Substitutions in an antibody Fv designed against a cold-shock protein

The target was a protein of the cold-shock DNA-binding protein family.

Target sequence: MPTGTVKFFNDDKGFGFITPENGGTDVFVHVSALQRGGSLREGDKVSYELGQDRKTGKSKAENVSVL

Starting Fv, numbered sequentially along each chain: VH: QVQLVQSGAEVKKPGASVKVSCKGSGYNLDNAVSHWVRQAPGQRLEWIGEILLYDLFIKYNQKFKGRVTLTVDISASTAYMELSSLRSEDTAVYYCAREWHSPGKIEEIWGQGTLVTVSS VL: DVVMTQSPLSLPVTPGEPASISCRSSQSLVNSQGKSSLNWYLQKPGQSPQLLIYGGSNRHSGVPDRFSGSGSGTDFTLKISRVEAEDVGVYYCMQILQVPATFGQGTKVEIK

A model of the two together, with the target as the first chain:
Amino acid sequence: MPTGTVKFFNDDKGFGFITPENGGTDVFVHVSALQRGGSLREGDKVSYELGQDRKTGKSKAENVSVL
Amino acid sequence: QVQLVQSGAEVKKPGASVKVSCKGSGYNLDNAVSHWVRQAPGQRLEWIGEILLYDLFIKYNQKFKGRVTLTVDISASTAYMELSSLRSEDTAVYYCAREWHSPGKIEEIWGQGTLVTVSS
Amino acid sequence: DVVMTQSPLSLPVTPGEPASISCRSSQSLVNSQGKSSLNWYLQKPGQSPQLLIYGGSNRHSGVPDRFSGSGSGTDFTLKISRVEAEDVGVYYCMQILQVPATFGQGTKVEIK
């Protein structure tokens, strides 16, 4: 299961990016992907699944949980 | 230097539509939000809506829902706002703005504005 | 909709003196991260708005440190420690917590 650290998250816009623990490109996260709802904060450790946005085909985090 | 350049002024009759373009000079817009604001003569600023460029998620001001459409052409770095069923009270300067996000920081720039005049 | 109320609506100032603008919201602007969802803008004569302060108190890049934002909840203040001629224009507060985002009426700052 991929893990990473939240690089930033803007609560008012509902999005941010995760820096993967194993390196590679930062991963987009939308607030709707949070399993428990709420928000994220810069520096949070998270687990997530890699998915694709249906409209754009771009990678994004899904089923995101704060560790 | 990043700039937003909007399309030129337009004169429309009631019932018509207008589509305003907003071209950015940036290369990668994955962490950007485009938003639209208007200002009628002598009035306060009024928010129309915003679009998140990564996944094209849109928020609309309900006042305009049904008449406004926000779109983006990512390859052209251009955002669009289309307003249909125009009325005289839609006469305003329409602004686009774009914000970028990074840790602990927000950057924001505005286009020069586009005057839309609706007259019979 | 969240109503934003500014005071004063007109603020004549003498260069070199301080200025203070109040903004009040009809609801708390504290978001789920505990931060204020409140921005301040300046629209200079004939220009587009420009962001001055975001998050209640953070200066946007390039904004002089004579501008400061403070407050929380429903009451916010923009201060200019020493007004300069280039500071004339209309100042707006904007809340971004609730959709639709909404602006105050504006405060026209002019030199005299």
């Amino acid at each position: 299961m991929p893990t990473g650290t939240v690089k930033f998250f803007n609560d008012d816009k509902g999005f941010g990016f995760i820096t993967p623990e194993n390196g590679g490109t930062d991963v987009f996260v939308h607030v709707s992907a949070l399993q428990r709802g709420g928000s994220l904060r810069e520096g949070d450790k998270v687990s997530y699944e890699l998915g694709q946005d249906r409209k754009t085909g771009k990678s994004k985090a899904e089923n995101v949980s704060v560790l | 230097q990043v700039q937003l350049v909007q399309s030129g002024a337009e004169v429309k009759k009631p019932g018509a539509s207008v589509k305003v373009s907003c071209k950015g000079s940036g290369y990668n817009l994955d962490n950007a939000v485009s938003h639209w604001v208007r200002q009628a003569p002598g009035q306060r600023l009024e928010w129309i809506g915003e679009i998140l460029l990564y996944d094209l998620f849109i928020k609309y001001n309900q006042k305009f829902k049904g008449r406004v459409t926000l779109t983006v052409d990512i390859s052209a770095s251009t955002a669009y706002m289309e307003l249909s069923s125009l009325r005289s009270e839609d006469t305003a300067v329409y602004y686009c703005a774009r914000e970028w996000h990074s840790p602990g920081k927000i950057e924001e720039i505005w286009g020069q504005g586009t005057l839309v005049t609706v007259s019979s | 909709d969240v109503v934003m109320t500014q005071s004063p609506l007109s603020l004549p100032v003498t260069p070199g003196e301080p200025a203070s603008i109040s903004c009040r919201s009809s609801q708390s602007l504290v978001n789920s991260q505990g931060k204020s969802s409140l921005n301040w803008y300046l629209q200079k004569p004939g220009q587009s708005p420009q962001l001055l302060i975001y998050g209640g108190s953070n200066r946007h890049s390039g904004v002089p440190d004579r501008f400061s934002g403070s407050g929380s909840g429903t009451d916010f203040t923009l201060k200019i420690s020493r007004v300069e001629a280039e500071d004339v224009g209309v100042y707006y507060c904007m809340q971004i917590l609730q959709v639709p985002a909404t602006f105050g009426q504006g405060t026209k700052v002019e030199i005299k």

All structures and binding effects described here, however plausible, were computed rather than measured.

1. The starting Fv served as the initial working design and received light Q33W in CDR-L1. The glutamine had rested against target D11 and hydrogen-bonded with target F9, L40 and R41. With this substitution, the modelled complex seemed more loosely bound. Tryptophan lay against target F9, D11 and R41 but kept only the hydrogen bond to the L40 backbone, suggesting that added surface did not compensate for the lost polar contacts.

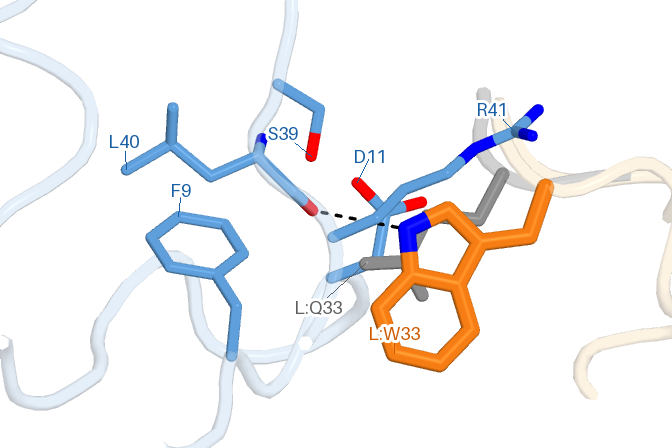
Light Q33W is shown with the old side chain in gray, the new one in orange, and target F9, D11, S39, L40 and R41 in blue. Only one of the repeated predictions is pictured each time, with dashes for its possible hydrogen bonds; the text goes by what most predictions agree on, which may be fewer bonds.

2. Light N31Y replaced a CDR-L1 asparagine that contacted target D11 and hydrogen-bonded to target D12. The prediction pointed to a large loss in affinity. The variant could not be placed reliably on the target, so no contacts were available to explain the result.

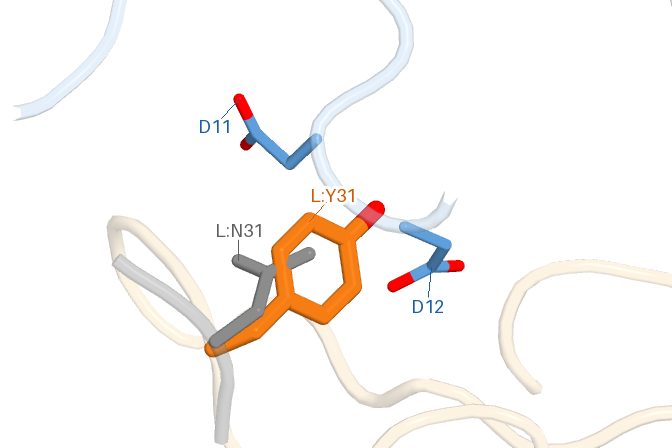
Light N31Y is shown with target D11 and D12.

3. Light S37Y, also in CDR-L1, replaced a serine that made another hydrogen bond to target D12. Here the substitution sharply lowered predicted binding. Again no dependable model of the complex emerged. Tyrosine holds its hydroxyl much farther from the backbone than serine does, and may simply not have fitted.

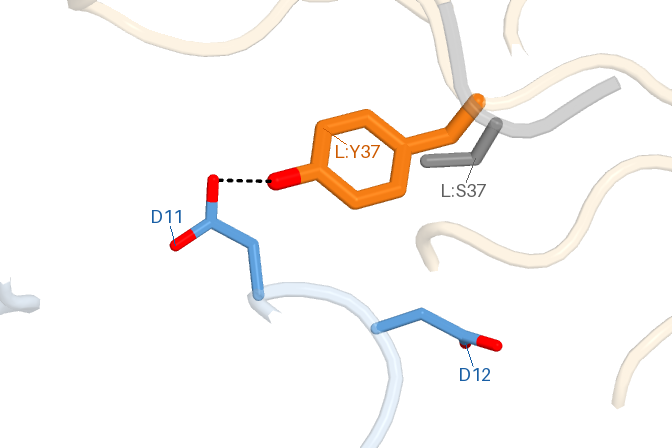
Light S37Y is shown with target D11 and D12.

4. Heavy S102G removed a CDR-H3 side chain that had no consistent contact with the target. With glycine, the modelled complex seemed more tightly bound, and this variant became the working design. Glycine only grazed target F8, but heavy P103 now met that ring, heavy H101 met target K13, and light Q33 hydrogen-bonded to target S39. Heavy E50 and E99 lost their packing against K13 while keeping their salt bridges. Glycine's small size or backbone freedom probably let its neighbours settle closer.

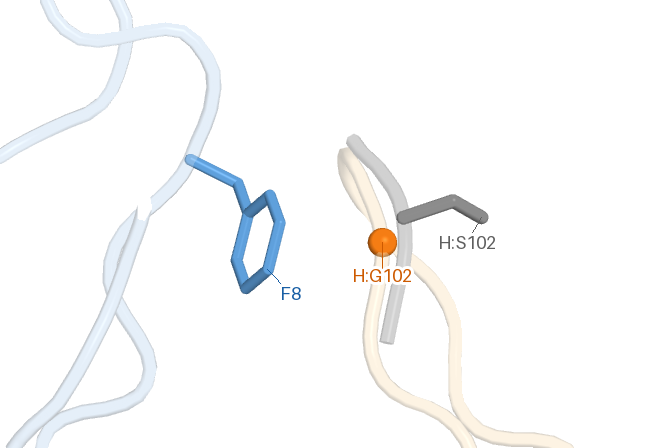
Heavy S102G is shown with target F8.

5. Heavy Y54H and L56Y were introduced together in CDR-H2. Y54 had lain against target F17, F28, K58 and S59, while L56 touched target T56 and made a backbone hydrogen bond to target K55. The calculation indicated a probable loss in affinity. Histidine kept its contacts with F28 and K58 but not F17, and the new tyrosine lay against K55 and T56 without the hydrogen bond. Either substitution could have been responsible.

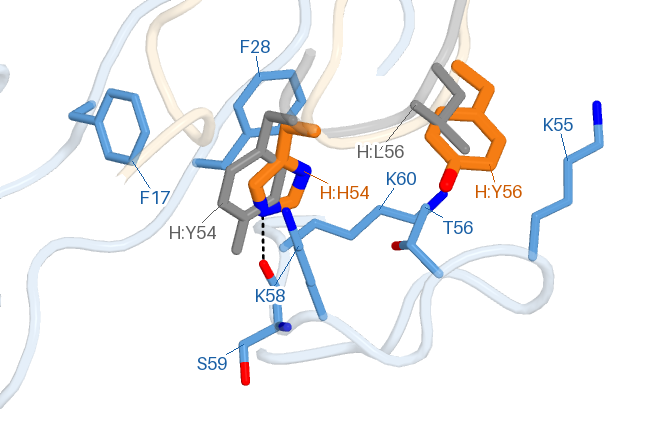
Heavy Y54H and L56Y are shown with target F17, F28, K55, T56, K58 and S59.

6. Heavy G102L replaced the CDR-H3 glycine that grazed target F8. Here leucine lowered predicted binding. It found no steady partner, while heavy H101 lost contact with target K13 and heavy P103 with target K7 and F8. The added bulk apparently disturbed the seating of the loop.

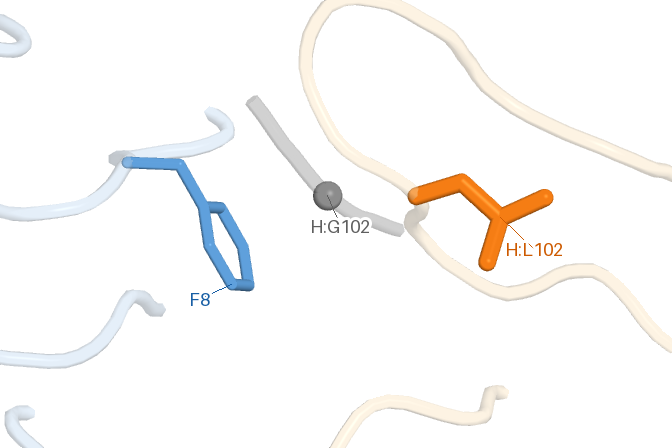
Heavy G102L is shown with target F8.

7. Heavy Y54R changed only the tyrosine lying against target F17, F28, K58 and S59. With arginine, the modelled complex seemed less tightly bound. Contacts with F28 and K58 and a hydrogen bond to the S59 backbone survived, but packing against F17 and S59 did not. Histidine had shown the same losses, which suggested that the tyrosine ring covered this partly aromatic surface better.

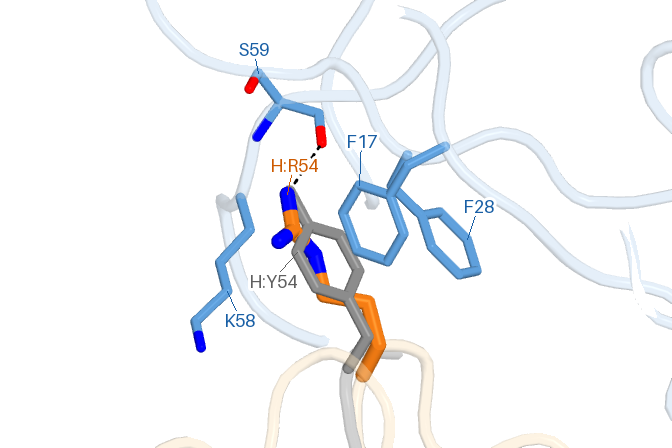
Heavy Y54R is shown with target F17, F28, K58 and S59.

8. Heavy E50D and L56I were combined in CDR-H2, where E50 formed a salt bridge with target K13 and L56 engaged target K55 and T56. The predicted result was a loss in affinity. Aspartate preserved the salt bridge, but isoleucine only brushed K55 and T56, and the backbone hydrogen bonds from heavy positions 55 and 56 to K55 disappeared. Branching near the backbone may have shifted the loop, although neither substitution was examined alone.

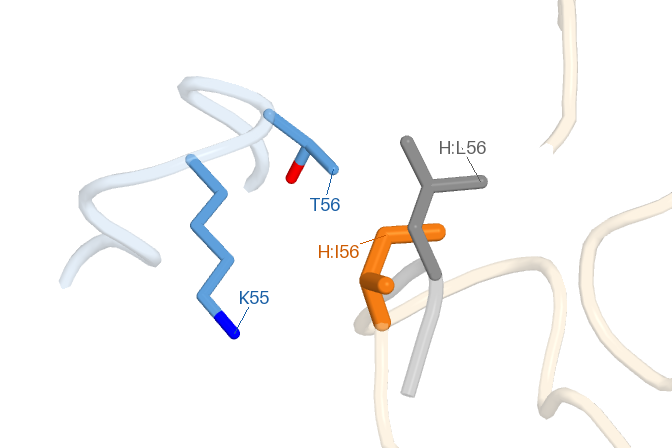
Heavy L56I is shown with target K55 and T56.

9. Heavy N31Y in CDR-H1 was paired with light Q33M. The asparagine had lightly touched target F8, F15 and F17, and the glutamine had contacted target D11 and hydrogen-bonded to target S39 and L40. Here the pair greatly lowered predicted binding. Tyrosine rested on F17, and methionine lay against target D11 and R41 without either hydrogen bond. CDR-H3 also lost contacts with target F8 and K13. These losses probably outweighed the new packing, but the cost could not be divided between the substitutions.

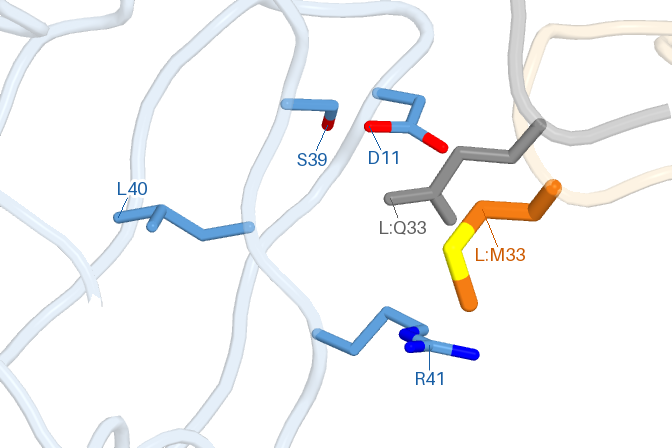
Light Q33M is shown with target D11, S39, L40 and R41.

10. Heavy V33Y enlarged a CDR-H1 residue that just reached target F15. With tyrosine, the modelled complex seemed far more loosely bound. The ring contacted target K13 and F15, and its hydroxyl bonded to the K13 backbone, but K13 lost its salt bridge to heavy E99 and its contact with heavy H101. Tyrosine appeared to make its own contacts at the expense of more valuable ones.

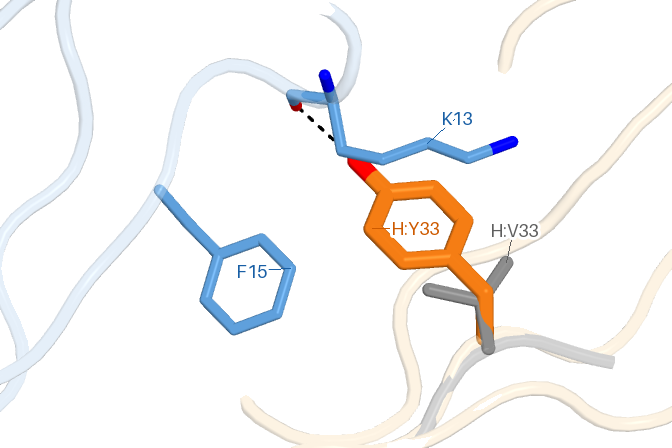
Heavy V33Y is shown with target K13 and F15.

11. Heavy N31K replaced the asparagine at the edge of target F8, F15 and F17. The calculation suggested a loss in affinity. Lysine packed against F8 and F17 but brought its positive charge close to target K7, and the repulsion probably outweighed the closer fit.

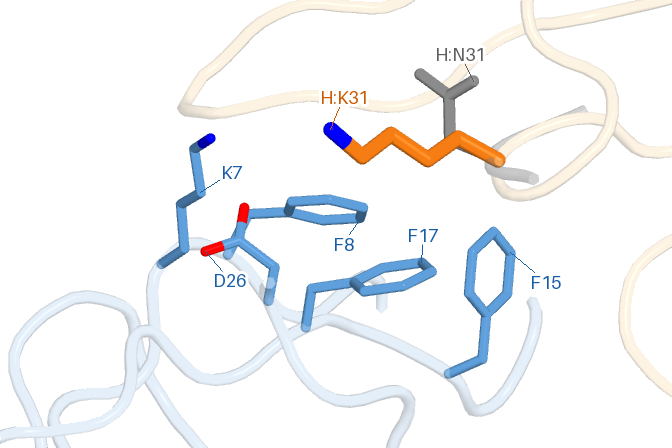
Heavy N31K is shown with target K7, F8, F15 and F17.

12. Heavy G102T placed a small, branched, polar residue where glycine skimmed target F8. Here threonine reduced predicted binding. Like leucine, it made no lasting contact and drew heavy H101 off target K13 and heavy P103 off target K7 and F8. Serine, leucine and threonine had all fared worse than glycine, implying that this loop fitted best with no side chain at the position.

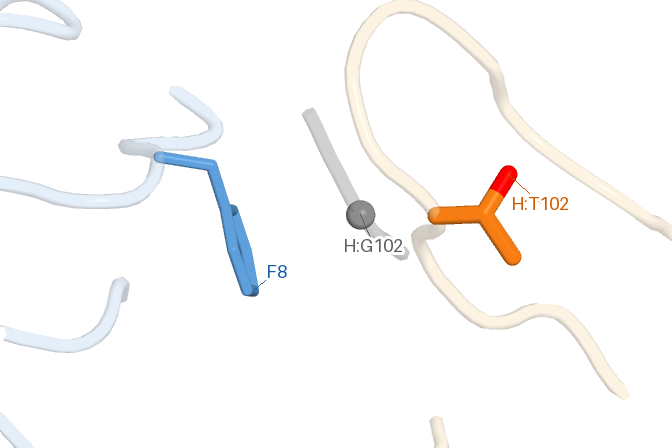
Heavy G102T is shown with target F8.

13. Light I96Y replaced a CDR-L3 isoleucine that rested against target D12. With tyrosine, the modelled complex seemed more weakly held. The new residue also rested against D12, and no other contact changed, leaving the loss unexplained.

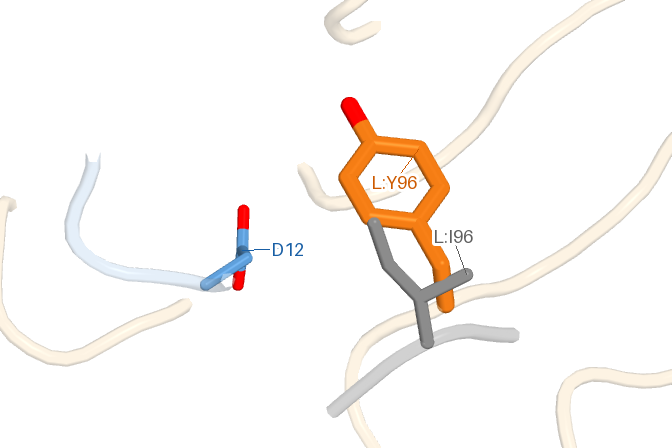
Light I96Y is shown with target D12.

14. Heavy D30E lengthened a CDR-H1 side chain that formed a salt bridge with target K58. The prediction was a probable loss in affinity. Glutamate no longer paired with K58 and only grazed target F17. Although the charge was conserved, the extra methylene group probably carried it out of position.

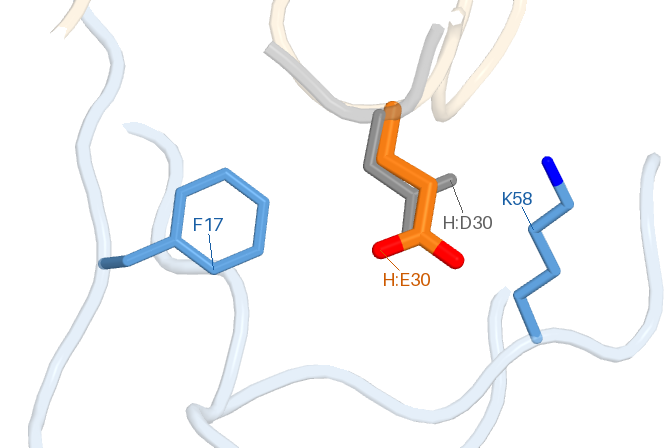
Heavy D30E is shown with target F17 and K58.

15. Heavy E50Q was combined with light S32R in CDR-L1. The glutamate had formed a salt bridge with target K13, and the serine had hydrogen-bonded to target D11 through both backbone and side chain. Here the pair raised predicted binding, and both substitutions entered the working design. Glutamine held K13 by a hydrogen bond. Arginine kept the backbone bond, lay along D11, formed a salt bridge with it and hydrogen-bonded to the backbone of target G38. These additions were a plausible source of the gain, but the separate contribution of each substitution remained unknown.

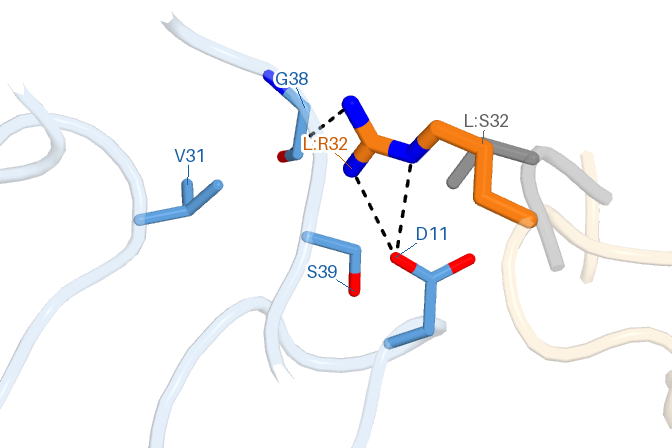
Light S32R is shown with target D11, V31, G38 and S39.

16. Heavy D55Y replaced a CDR-H2 aspartate that touched target F28, made a backbone hydrogen bond to target K55 and sat near the like charge of target D53. With tyrosine, the modelled complex seemed more loosely bound. The ring lay against target F28 and K58, and the backbone bond was gone. Heavy Y54 lost its contacts with target F17 and F28, and heavy D30 its salt bridge with K58. The large ring probably displaced these neighbours, outweighing any relief of repulsion.

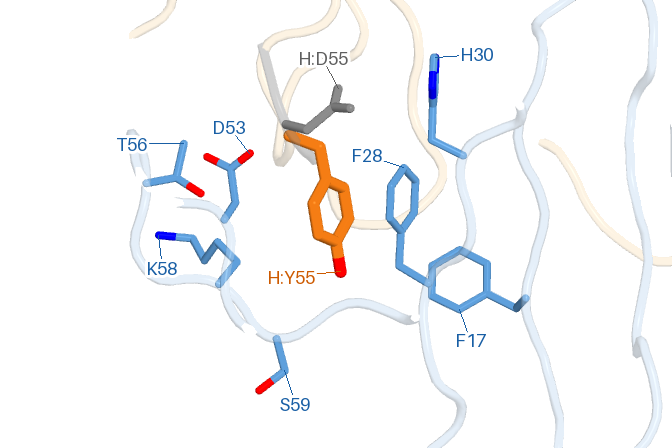
Heavy D55Y is shown with target F17, F28, H30, D53 and K58.

17. Heavy D55I replaced the same aspartate beside target F28 and D53. The calculation indicated a large gain in affinity, and this variant became the working design. Isoleucine packed against target F28, H30 and D53 and kept the backbone hydrogen bond to target K55. Heavy Y54 retained its contacts and added a backbone hydrogen bond to target T56. A compact hydrophobic residue apparently removed the repulsion and filled the space without crowding its neighbours.

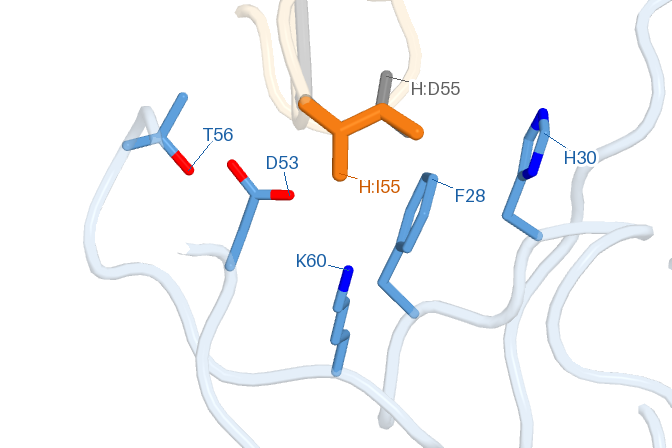
Heavy D55I is shown with target F28, H30, D53, T56 and K60.

The best design overall carried heavy E50Q, D55I and S102G together with light S32R, and was predicted to bind far better than the starting Fv.

Final sequence: VH: QVQLVQSGAEVKKPGASVKVSCKGSGYNLDNAVSHWVRQAPGQRLEWIGQILLYILFIKYNQKFKGRVTLTVDISASTAYMELSSLRSEDTAVYYCAREWHGPGKIEEIWGQGTLVTVSS VL: DVVMTQSPLSLPVTPGEPASISCRSSQSLVNRQGKSSLNWYLQKPGQSPQLLIYGGSNRHSGVPDRFSGSGSGTDFTLKISRVEAEDVGVYYCMQILQVPATFGQGTKVEIK

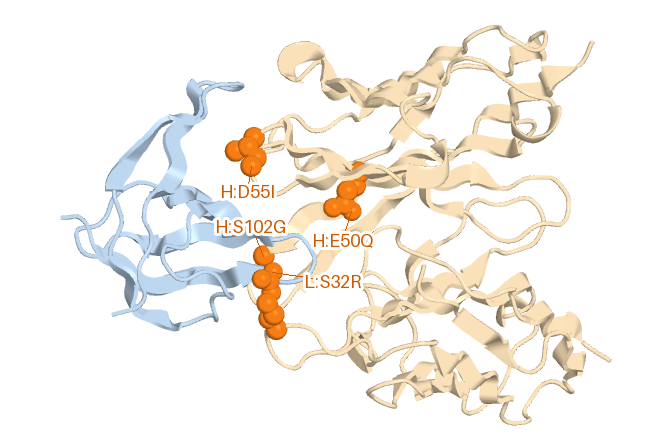
The whole final complex is shown with the target in pale blue, the Fv in pale orange and the side chains that differ from the start as orange spheres.

Taken together, the predictions favored a binder that covered the target's aromatic face with closely fitted rings and aliphatic side chains. Heavy Y54 spanned target F17 and F28, heavy I55 lay against target F28 and H30, and heavy L52 and F57 met target F15 and H30, respectively. Heavy H101 and P103 covered the region around target F8, and did so best with glycine between them.

Around this face, the predictions favored polar side chains of suitable reach. Aspartate at heavy 30 paired with target K58, while heavy H35, Q50 and E99 held target K13. The acidic target residues D11 and D12 were matched by asparagine at light 31, arginine at light 32 and serine at light 37, although the arginine was assessed only alongside heavy Q50. Glutamine at light 33 supplied hydrogen bonds to the nearby target backbone.

The predictions disfavored like charges near target K7 and D53, and large aromatic residues at light 31, 33, 37 and 96 or at heavy 33 and 55. They generally favored added contact only where the salt bridges and packing of neighbouring residues were largely preserved.